Designing a minibinder for an Lrp/AsnC family regulator

The surface this binder covers is a stretch of beta sheet, with exposed aromatic and aliphatic side chains, and the extended strands near the target's C terminus. The target is an Lrp/AsnC family transcriptional regulator from Pseudonocardiaceae, possibly a single domain of it. Every structure and binding effect described here is computed, not measured.

Target sequence: MSSQVVVDDIDRRLIDALTVDGRASASVLATKVGLSQTAVTRRLKRLEANGVIGGYTVRVDQRKLGFPVEALIELRFAGRTRPKSMDDAASAMGEVLAVFTVSGNYDALVWVRLRDVAHLTEIIDALRQTAGVVDTRSHVILASHVVRIPS

Starting binder, 94 residues: SYAEDMQKVVELLKDPDFGYETVEKEAKIYKKNGLLPEDFSVDGLLSLQFVHTPDPNIVYFIYEYLDSDGKERKVAIKLTKNPDGTISAVAYEN

Here is the predicted structure of the unmutated complex.
Amino acid sequence: MSSQVVVDDIDRRLIDALTVDGRASASVLATKVGLSQTAVTRRLKRLEANGVIGGYTVRVDQRKLGFPVEALIELRFAGRTRPKSMDDAASAMGEVLAVFTVSGNYDALVWVRLRDVAHLTEIIDALRQTAGVVDTRSHVILASHVVRIPS
Amino acid sequence: SYAEDMQKVVELLKDPDFGYETVEKEAKIYKKNGLLPEDFSVDGLLSLQFVHTPDPNIVYFIYEYLDSDGKERKVAIKLTKNPDGTISAVAYEN
Repeated sequence: MSSQVVVDDIDRRLIDALTVDGRASASVLATKVGLSQTAVTRRLKRLEANGVIGGYTVRVDQRKLGFPVEALIELRFAGRTRPKSMDDAASAMGEVLAVFTVSGNYDALVWVRLRDVAHLTEIIDALRQTAGVVDTRSHVILASHVVRIPS
Repeated sequence: SYAEDMQKVVELLKDPDFGYETVEKEAKIYKKNGLLPEDFSVDGLLSLQFVHTPDPNIVYFIYEYLDSDGKERKVAIKLTKNPDGTISAVAYEN
């Protein structure tokens, strides 16, 4: 078992700042936390090396990249467990935003973002090819609204 | 009962000012019925989406929130209006 990772208050503030702006410079971060740029860089390297910072990514508007359709796909399985082949198939699909499971039964819900409705058919067909899927039901998301998040 | 609780959830969805208090009331009902984890808190809520589908008897809620350990969690709750007028709820966890 590896040694336990310690994250102090400064580390948390650095992570918070990077969560807001993943391209924040060491200079900006140093000003925010009251340290030298060298001290910030050292902390970030440690957080990256020990896996507290697992990586960096971009937030992308998939609609502007040609993926305007969002859908939820319900999967029902015959067995008592979801086959590994389904997990493998879903994890290999860039279209899959999340896979949800039901505690106490074998159903899954797959959240996808797609080019069009024909693309939905392709994804459903790929998922049905996994062992144990006995039924699918898909719902194209017609509208959603975000509930006001308390501050 | 479960049936009464689900009817209360549907009534809360009709609130035109659906905000913090209504989200908190709804979450309490979901927790009581095992549909949301006990460590869910509106204070940790990052996003709640109401998802409308072509089937008028089905709606989904997609919760994204930080749990008590600060880890991001997702829960989708499907509400279905059954032919007999009762409401069924299914929780899907990420």

At the start, the binder's first strand pairs with the target backbone between Leu142 and Val147, while its other strands cover the sheet around target Phe100, Leu109 and Trp111. Mutations are always in the binder and are made on the working design, the best so far.

What do p.Phe50Leu, p.Pro54Asn and p.Val90Ile do to the starting design?

Result: The modelled interface improves, and this becomes the working design. In the first strand, Leu50 keeps phenylalanine's contacts with target His145 and Val147. In the following loop, Pro54 only rested against target Leu142, whereas Asn54 also hydrogen-bonds to the backbone of target Val140. Ile90 loosens the contact with target Val102. Asparagine has hydrogen-bond donors that proline lacks, a plausible source of the gain, though no mutation is tested alone.

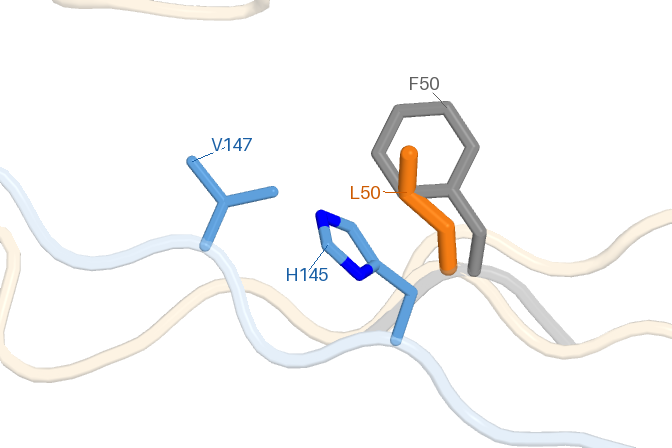
Position 50 with p.Phe50Leu beside target His145 and Val147, with the old side chain gray, the new one orange and target residues blue. Only one of the repeated predictions is pictured each time, with dashes for its possible hydrogen bonds; the text follows the consensus of the predictions, so the two can differ.

How does a design with p.Gln49Arg, p.Tyr63Phe and p.Glu93Arg compare?

Result: The predicted effect is about neutral, so the working design stands. Arg49 keeps glutamine's contacts with target Ser144 and Val146, reaches Trp111 and forms a salt bridge with Glu70. Position 63 has no lasting target contact either way, and Arg93 preserves backbone pairing with target Thr101. Binder Leu50 loses target Val147, which may offset the gains.

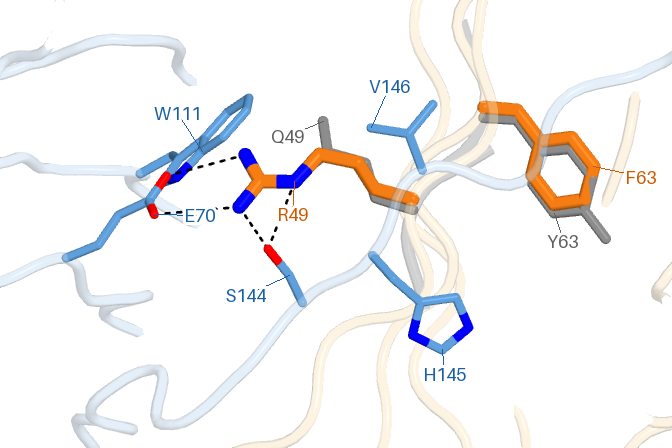
Mutations p.Gln49Arg and p.Tyr63Phe, with target Glu70, Trp111, Ser144, His145 and Val146.

What follows from p.Phe18Ile, p.Leu45Phe and p.Tyr92His?

Result: The predicted effect is strongly negative, with no reliable placement of the binder. In the working design, loop residues Phe18 and Leu45 lie against target Val147 and, faintly, Ile149. Tyr92, in the fourth strand, spans target Phe100, Thr101, Val102, Ala108 and Leu109. A smaller, more polar histidine may cover this largely hydrophobic patch poorly, but the other mutations could also contribute.

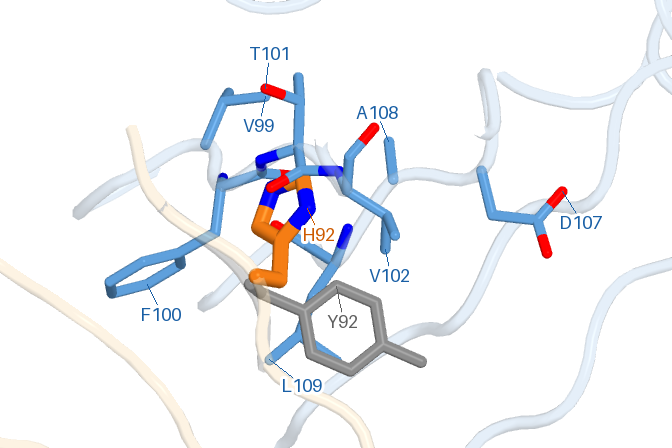
Mutation p.Tyr92His superposed on the working design near target Phe100, Val102, Ala108 and Leu109.

What happens with p.Tyr20Leu, p.Val51Met and p.Glu93Arg?

Result: The predicted effect is positive, and all three are carried forward. Leu20, in the second helix, still meets target Ile149, and Arg93 still pairs with target Thr101. Val51 touched target Ile141, while the longer, flexible Met51 also reaches Trp111. That added hydrophobic contact may outweigh packing lost by binder Val23, Leu48 and Leu50.

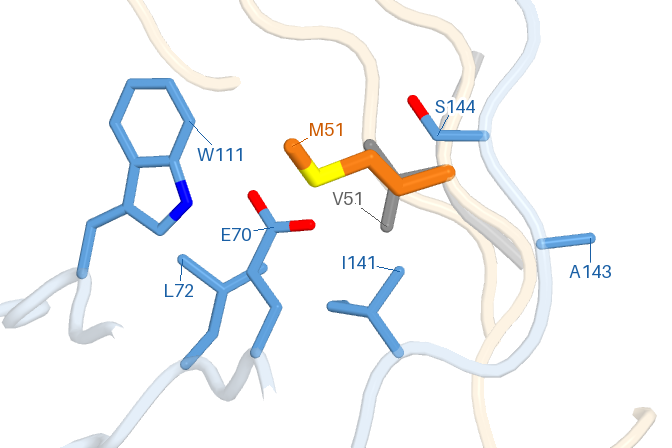
Mutation p.Val51Met among target Glu70, Leu72, Trp111 and Ile141.

Where do p.Leu20Glu, p.Leu50Phe and p.Met51Val lead?

Result: The modelled interface deteriorates. Phe50 keeps the backbone bond to target His145, but Val51 falls short of target Trp111, and Glu20 puts a charge against hydrophobic target Ile149. The hydrogen bond to target Glu74 also passes from binder Tyr60 to Tyr92. Poorer hydrophobic cover is a reasonable inference, although binder Val23 and Leu48 regain contacts.

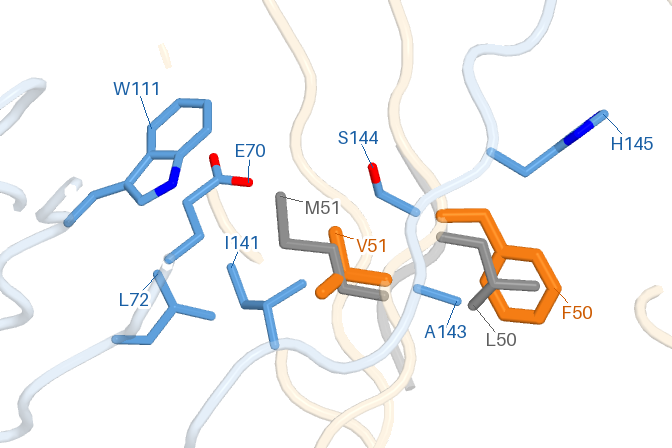
Mutations p.Met51Val and p.Leu50Phe near target Trp111, Ile141 and His145.

What is the effect of p.Leu48Tyr, p.Ile62Gln and p.Ala91Met?

Result: The modelled interface deteriorates sharply, and the binder sits differently. Leu48 paired with target Val147, whereas Tyr48 pairs with Val140. In the second strand, Gln62 gives up isoleucine's contact with target Trp111, and Met91 loses alanine's slight contact with target Thr101 and Val102. A polar side chain facing the tryptophan may help unsettle the original arrangement.

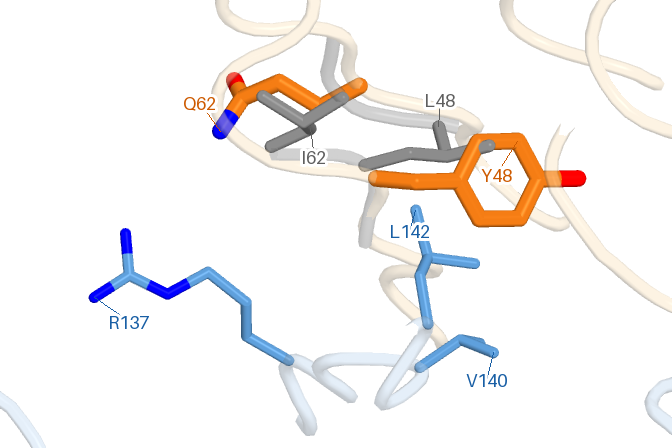
Mutations p.Leu48Tyr and p.Ile62Gln in superposed models, with target Arg137, Val140 and Leu142.

How does the binder respond to p.Leu48Met, p.Asn54Trp and p.Tyr60Leu?

Result: A large negative effect is predicted, again in another orientation. Met48 touches target Val140 instead of pairing with Val147, and Trp54 loses asparagine's bonds to Val140. Tyr60, in the second strand, covered target Leu72, Leu109 and His139 and hydrogen-bonded to Glu74. Leu60, with neither ring nor hydroxyl, holds none of these. Removing both anchors together may explain the move.

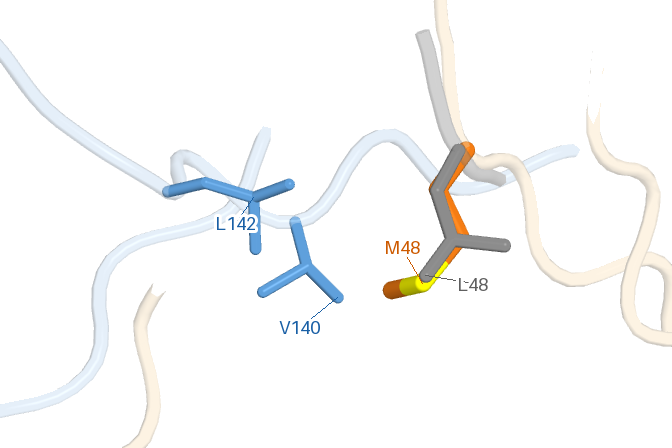
Mutation p.Leu48Met in superposed models, with target Val140 and Leu142.

What comes of p.Gln49Asn, p.Met51Val and p.His52Val?

Result: The predicted effect is strongly negative. The shorter Asn49 only grazes target Trp111, Ser144 and Val146, which glutamine engaged, and Val51 loses Trp111. Val52 retains backbone pairing with target Leu142 and Ala143 but not histidine's packing against Ala143. Binder Asn94 also loses its bond to target Val99. Strand pairing alone seems insufficient when the side chains reach less far.

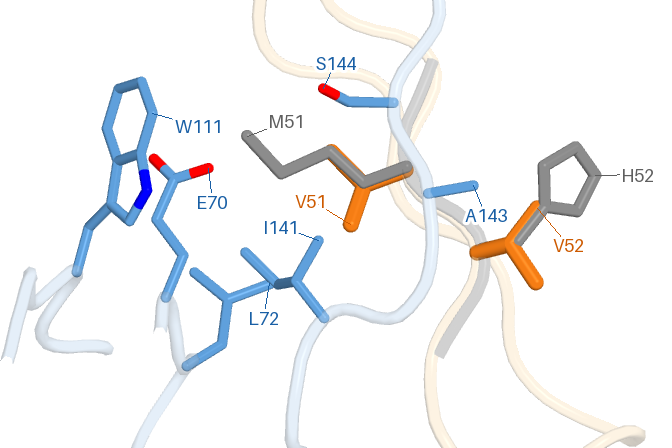
Mutations p.Met51Val and p.His52Val near target Trp111, Ile141, Ala143 and Ser144.

What changes with p.Gln49Glu, p.Met51Val and p.Arg93Glu?

Result: The modelled interface deteriorates as the binder shifts. Glu49 leaves target Trp111, Ser144 and Val146 for a salt bridge with Arg137, close to the like charge of Glu74. Val51 also moves to target Arg137, and Glu93 loses target Thr101. Glu93 paired with that threonine in earlier designs, so it is unlikely to explain the shift alone.

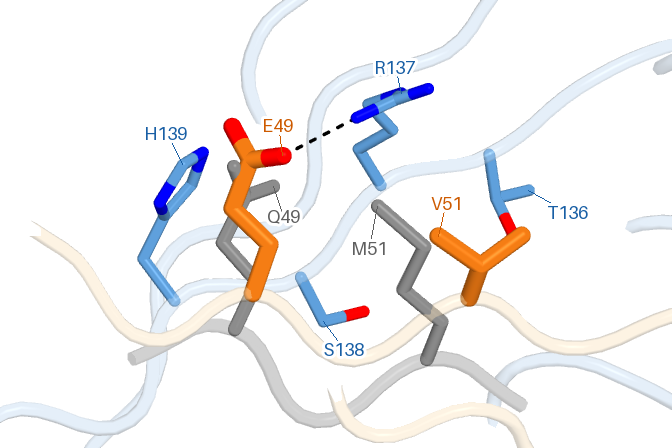
Mutations p.Gln49Glu and p.Met51Val in superposed models, with target Thr136, Arg137, Ser138 and His139.

How do p.Leu45Phe, p.Leu46Phe and p.Ala76Arg fare?

Result: Their predicted effect is negative, with a changed binding position. Leu45 and, more lightly, Leu46 touched target Ile149, while Ala76 in the third strand faced target Phe100. None of the replacements holds a lasting contact. A long, charged arginine may fit poorly where alanine sat against an aromatic ring.

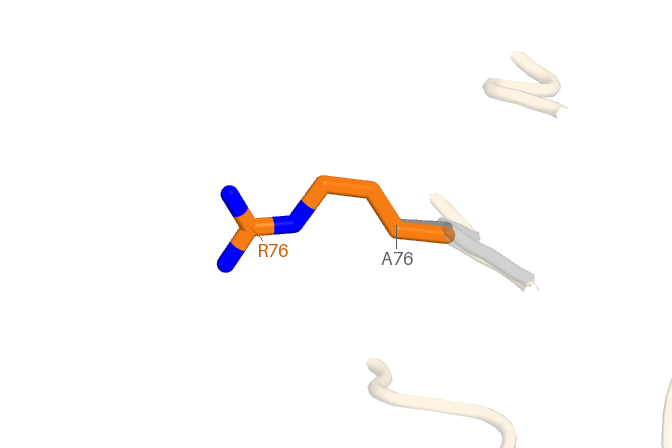
Mutation p.Ala76Arg in superposed models, with no target residue near enough to draw.

What about p.Tyr30Phe, p.Gln49Arg and p.Val75Ile?

Result: The modelled interface improves, and this design takes over as the working design. Position 30 stays off the target, and position 75 still just brushes target Phe100. Arg49 keeps target Trp111 and Val146, but loses the Ser144 hydrogen bond and lies near the like-charged Arg148. Elsewhere, binder Leu46 now pairs with target Ile149, Ser47 meets target Arg148, and Phe18 gains a backbone hydrogen bond to target His145. The longer strand pairing may explain the gain, but the mutated residues' own contacts do not, and Arg49 appeared earlier in a neutral design.

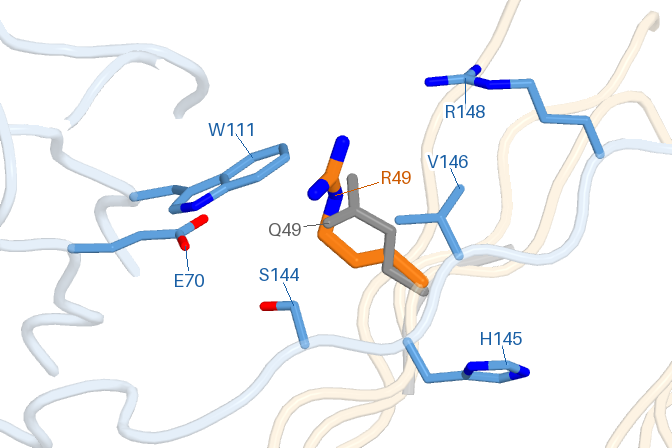
Mutation p.Gln49Arg among target Glu70, Trp111, Ser144, Val146 and Arg148.

What do p.Leu46Arg, p.Tyr60Asn and p.Tyr92Phe bring?

Result: The predicted effect is severely negative, and no dependable complex emerges. Arg46 places a charge where leucine paired with target Ile149. Asn60 is probably too short to cover target Leu72 and Leu109 while reaching Glu74. Phe92 keeps a ring for the patch around target Phe100, so this combined result does not show that the hydroxyl at 92 is needed.

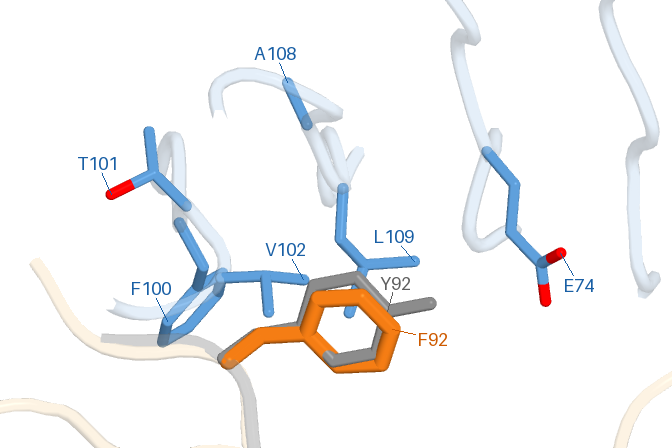
Mutation p.Tyr92Phe superposed on the working design near target Glu74, Phe100, Val102 and Leu109.

How does the interface take p.Leu46Ile, p.Arg49His and p.Ile58Leu?

Result: The modelled interface deteriorates greatly. Ile46 loses the pairing with target Ile149, and Leu58 loses a faint contact with target His139. His49 hydrogen-bonds to target Arg137 and His139 in place of arginine's contacts with Trp111 and Val146. The first strand appears displaced, so its new bonds probably come at the cost of more useful ones.

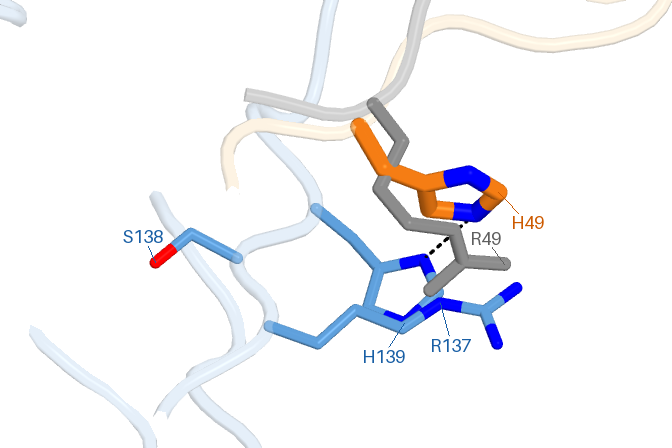
Mutation p.Arg49His in superposed models, with target Arg137, Ser138 and His139.

What results from p.Tyr60Arg, p.Ile75Met and p.Lys78Ala?

Result: A strongly negative effect is predicted, leaving the binder's position uncertain. Tyr60 and Lys78 engaged target Glu74 through a hydrogen bond and a salt bridge, while Ile75 only skimmed target Phe100. Alanine cannot form that bridge. Arg60 could in principle, but likely suits the neighboring target leucines poorly.

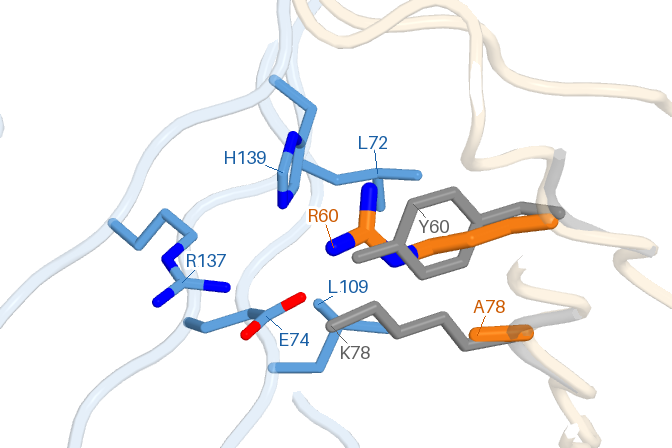
Mutations p.Tyr60Arg and p.Lys78Ala superposed on the working design near target Leu72, Glu74, Leu109 and His139.

What happens under p.Leu20Val, p.Leu46Tyr and p.Ile62Ser?

Result: The predicted effect is heavily negative, without a trustworthy binding arrangement. Leu20 and Leu46 both met target Ile149, and their replacements are respectively shorter and bulkier. Ile62 lay against target Phe100 and Trp111, which a small, polar serine would probably leave poorly covered. The individual shares remain unresolved.

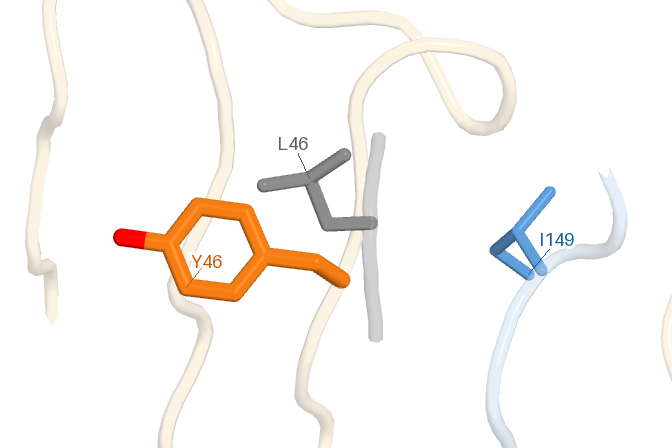
Mutation p.Leu46Tyr superposed on the working design beside target Ile149.

The best design overall is the one that introduced p.Tyr30Phe, p.Gln49Arg and p.Val75Ile. It also carries p.Tyr20Leu, p.Phe50Leu, p.Val51Met, p.Pro54Asn, p.Val90Ile and p.Glu93Arg. Its interface is confidently modelled and predicted to be far better than the starting one.

Final sequence: SYAEDMQKVVELLKDPDFGLETVEKEAKIFKKNGLLPEDFSVDGLLSLRLMHTNDPNIVYFIYEYLDSDGKERKIAIKLTKNPDGTISAIAYRN

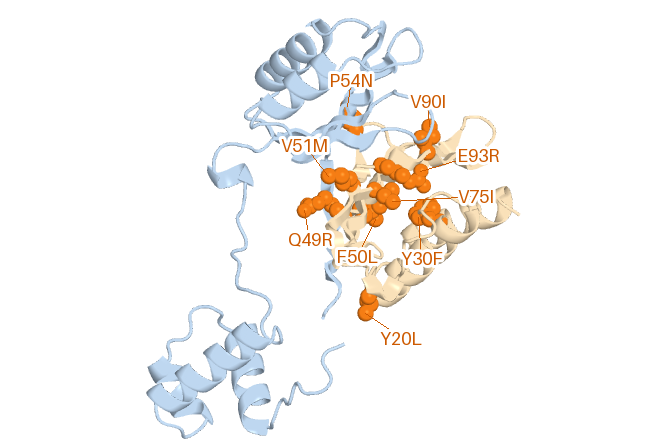
The final complex, with the target pale blue, the binder pale orange and side chains that differ from the start as orange spheres.

The predictions favor a binder whose residues 46 to 54 follow the target backbone from Ile149 to Val140, with leucines at 46 and 48 and asparagine at 54, and whose residue 93 pairs with target Thr101. They favor glutamine or arginine at 49, methionine at 51 and isoleucine at 62 around target Trp111. Tyr60 and Tyr92 cover the hydrophobic sheet, Lys78 complements target Glu74, a small Ala76 faces target Phe100, and Phe18 and Leu20 cover the target's terminal strand. Because mutations came in groups, these preferences are inferences. The predictions argue against replacing the ring at 60, putting polar groups at 62, shortening 49 and 51, and adding bulk at 45, 46 or 76.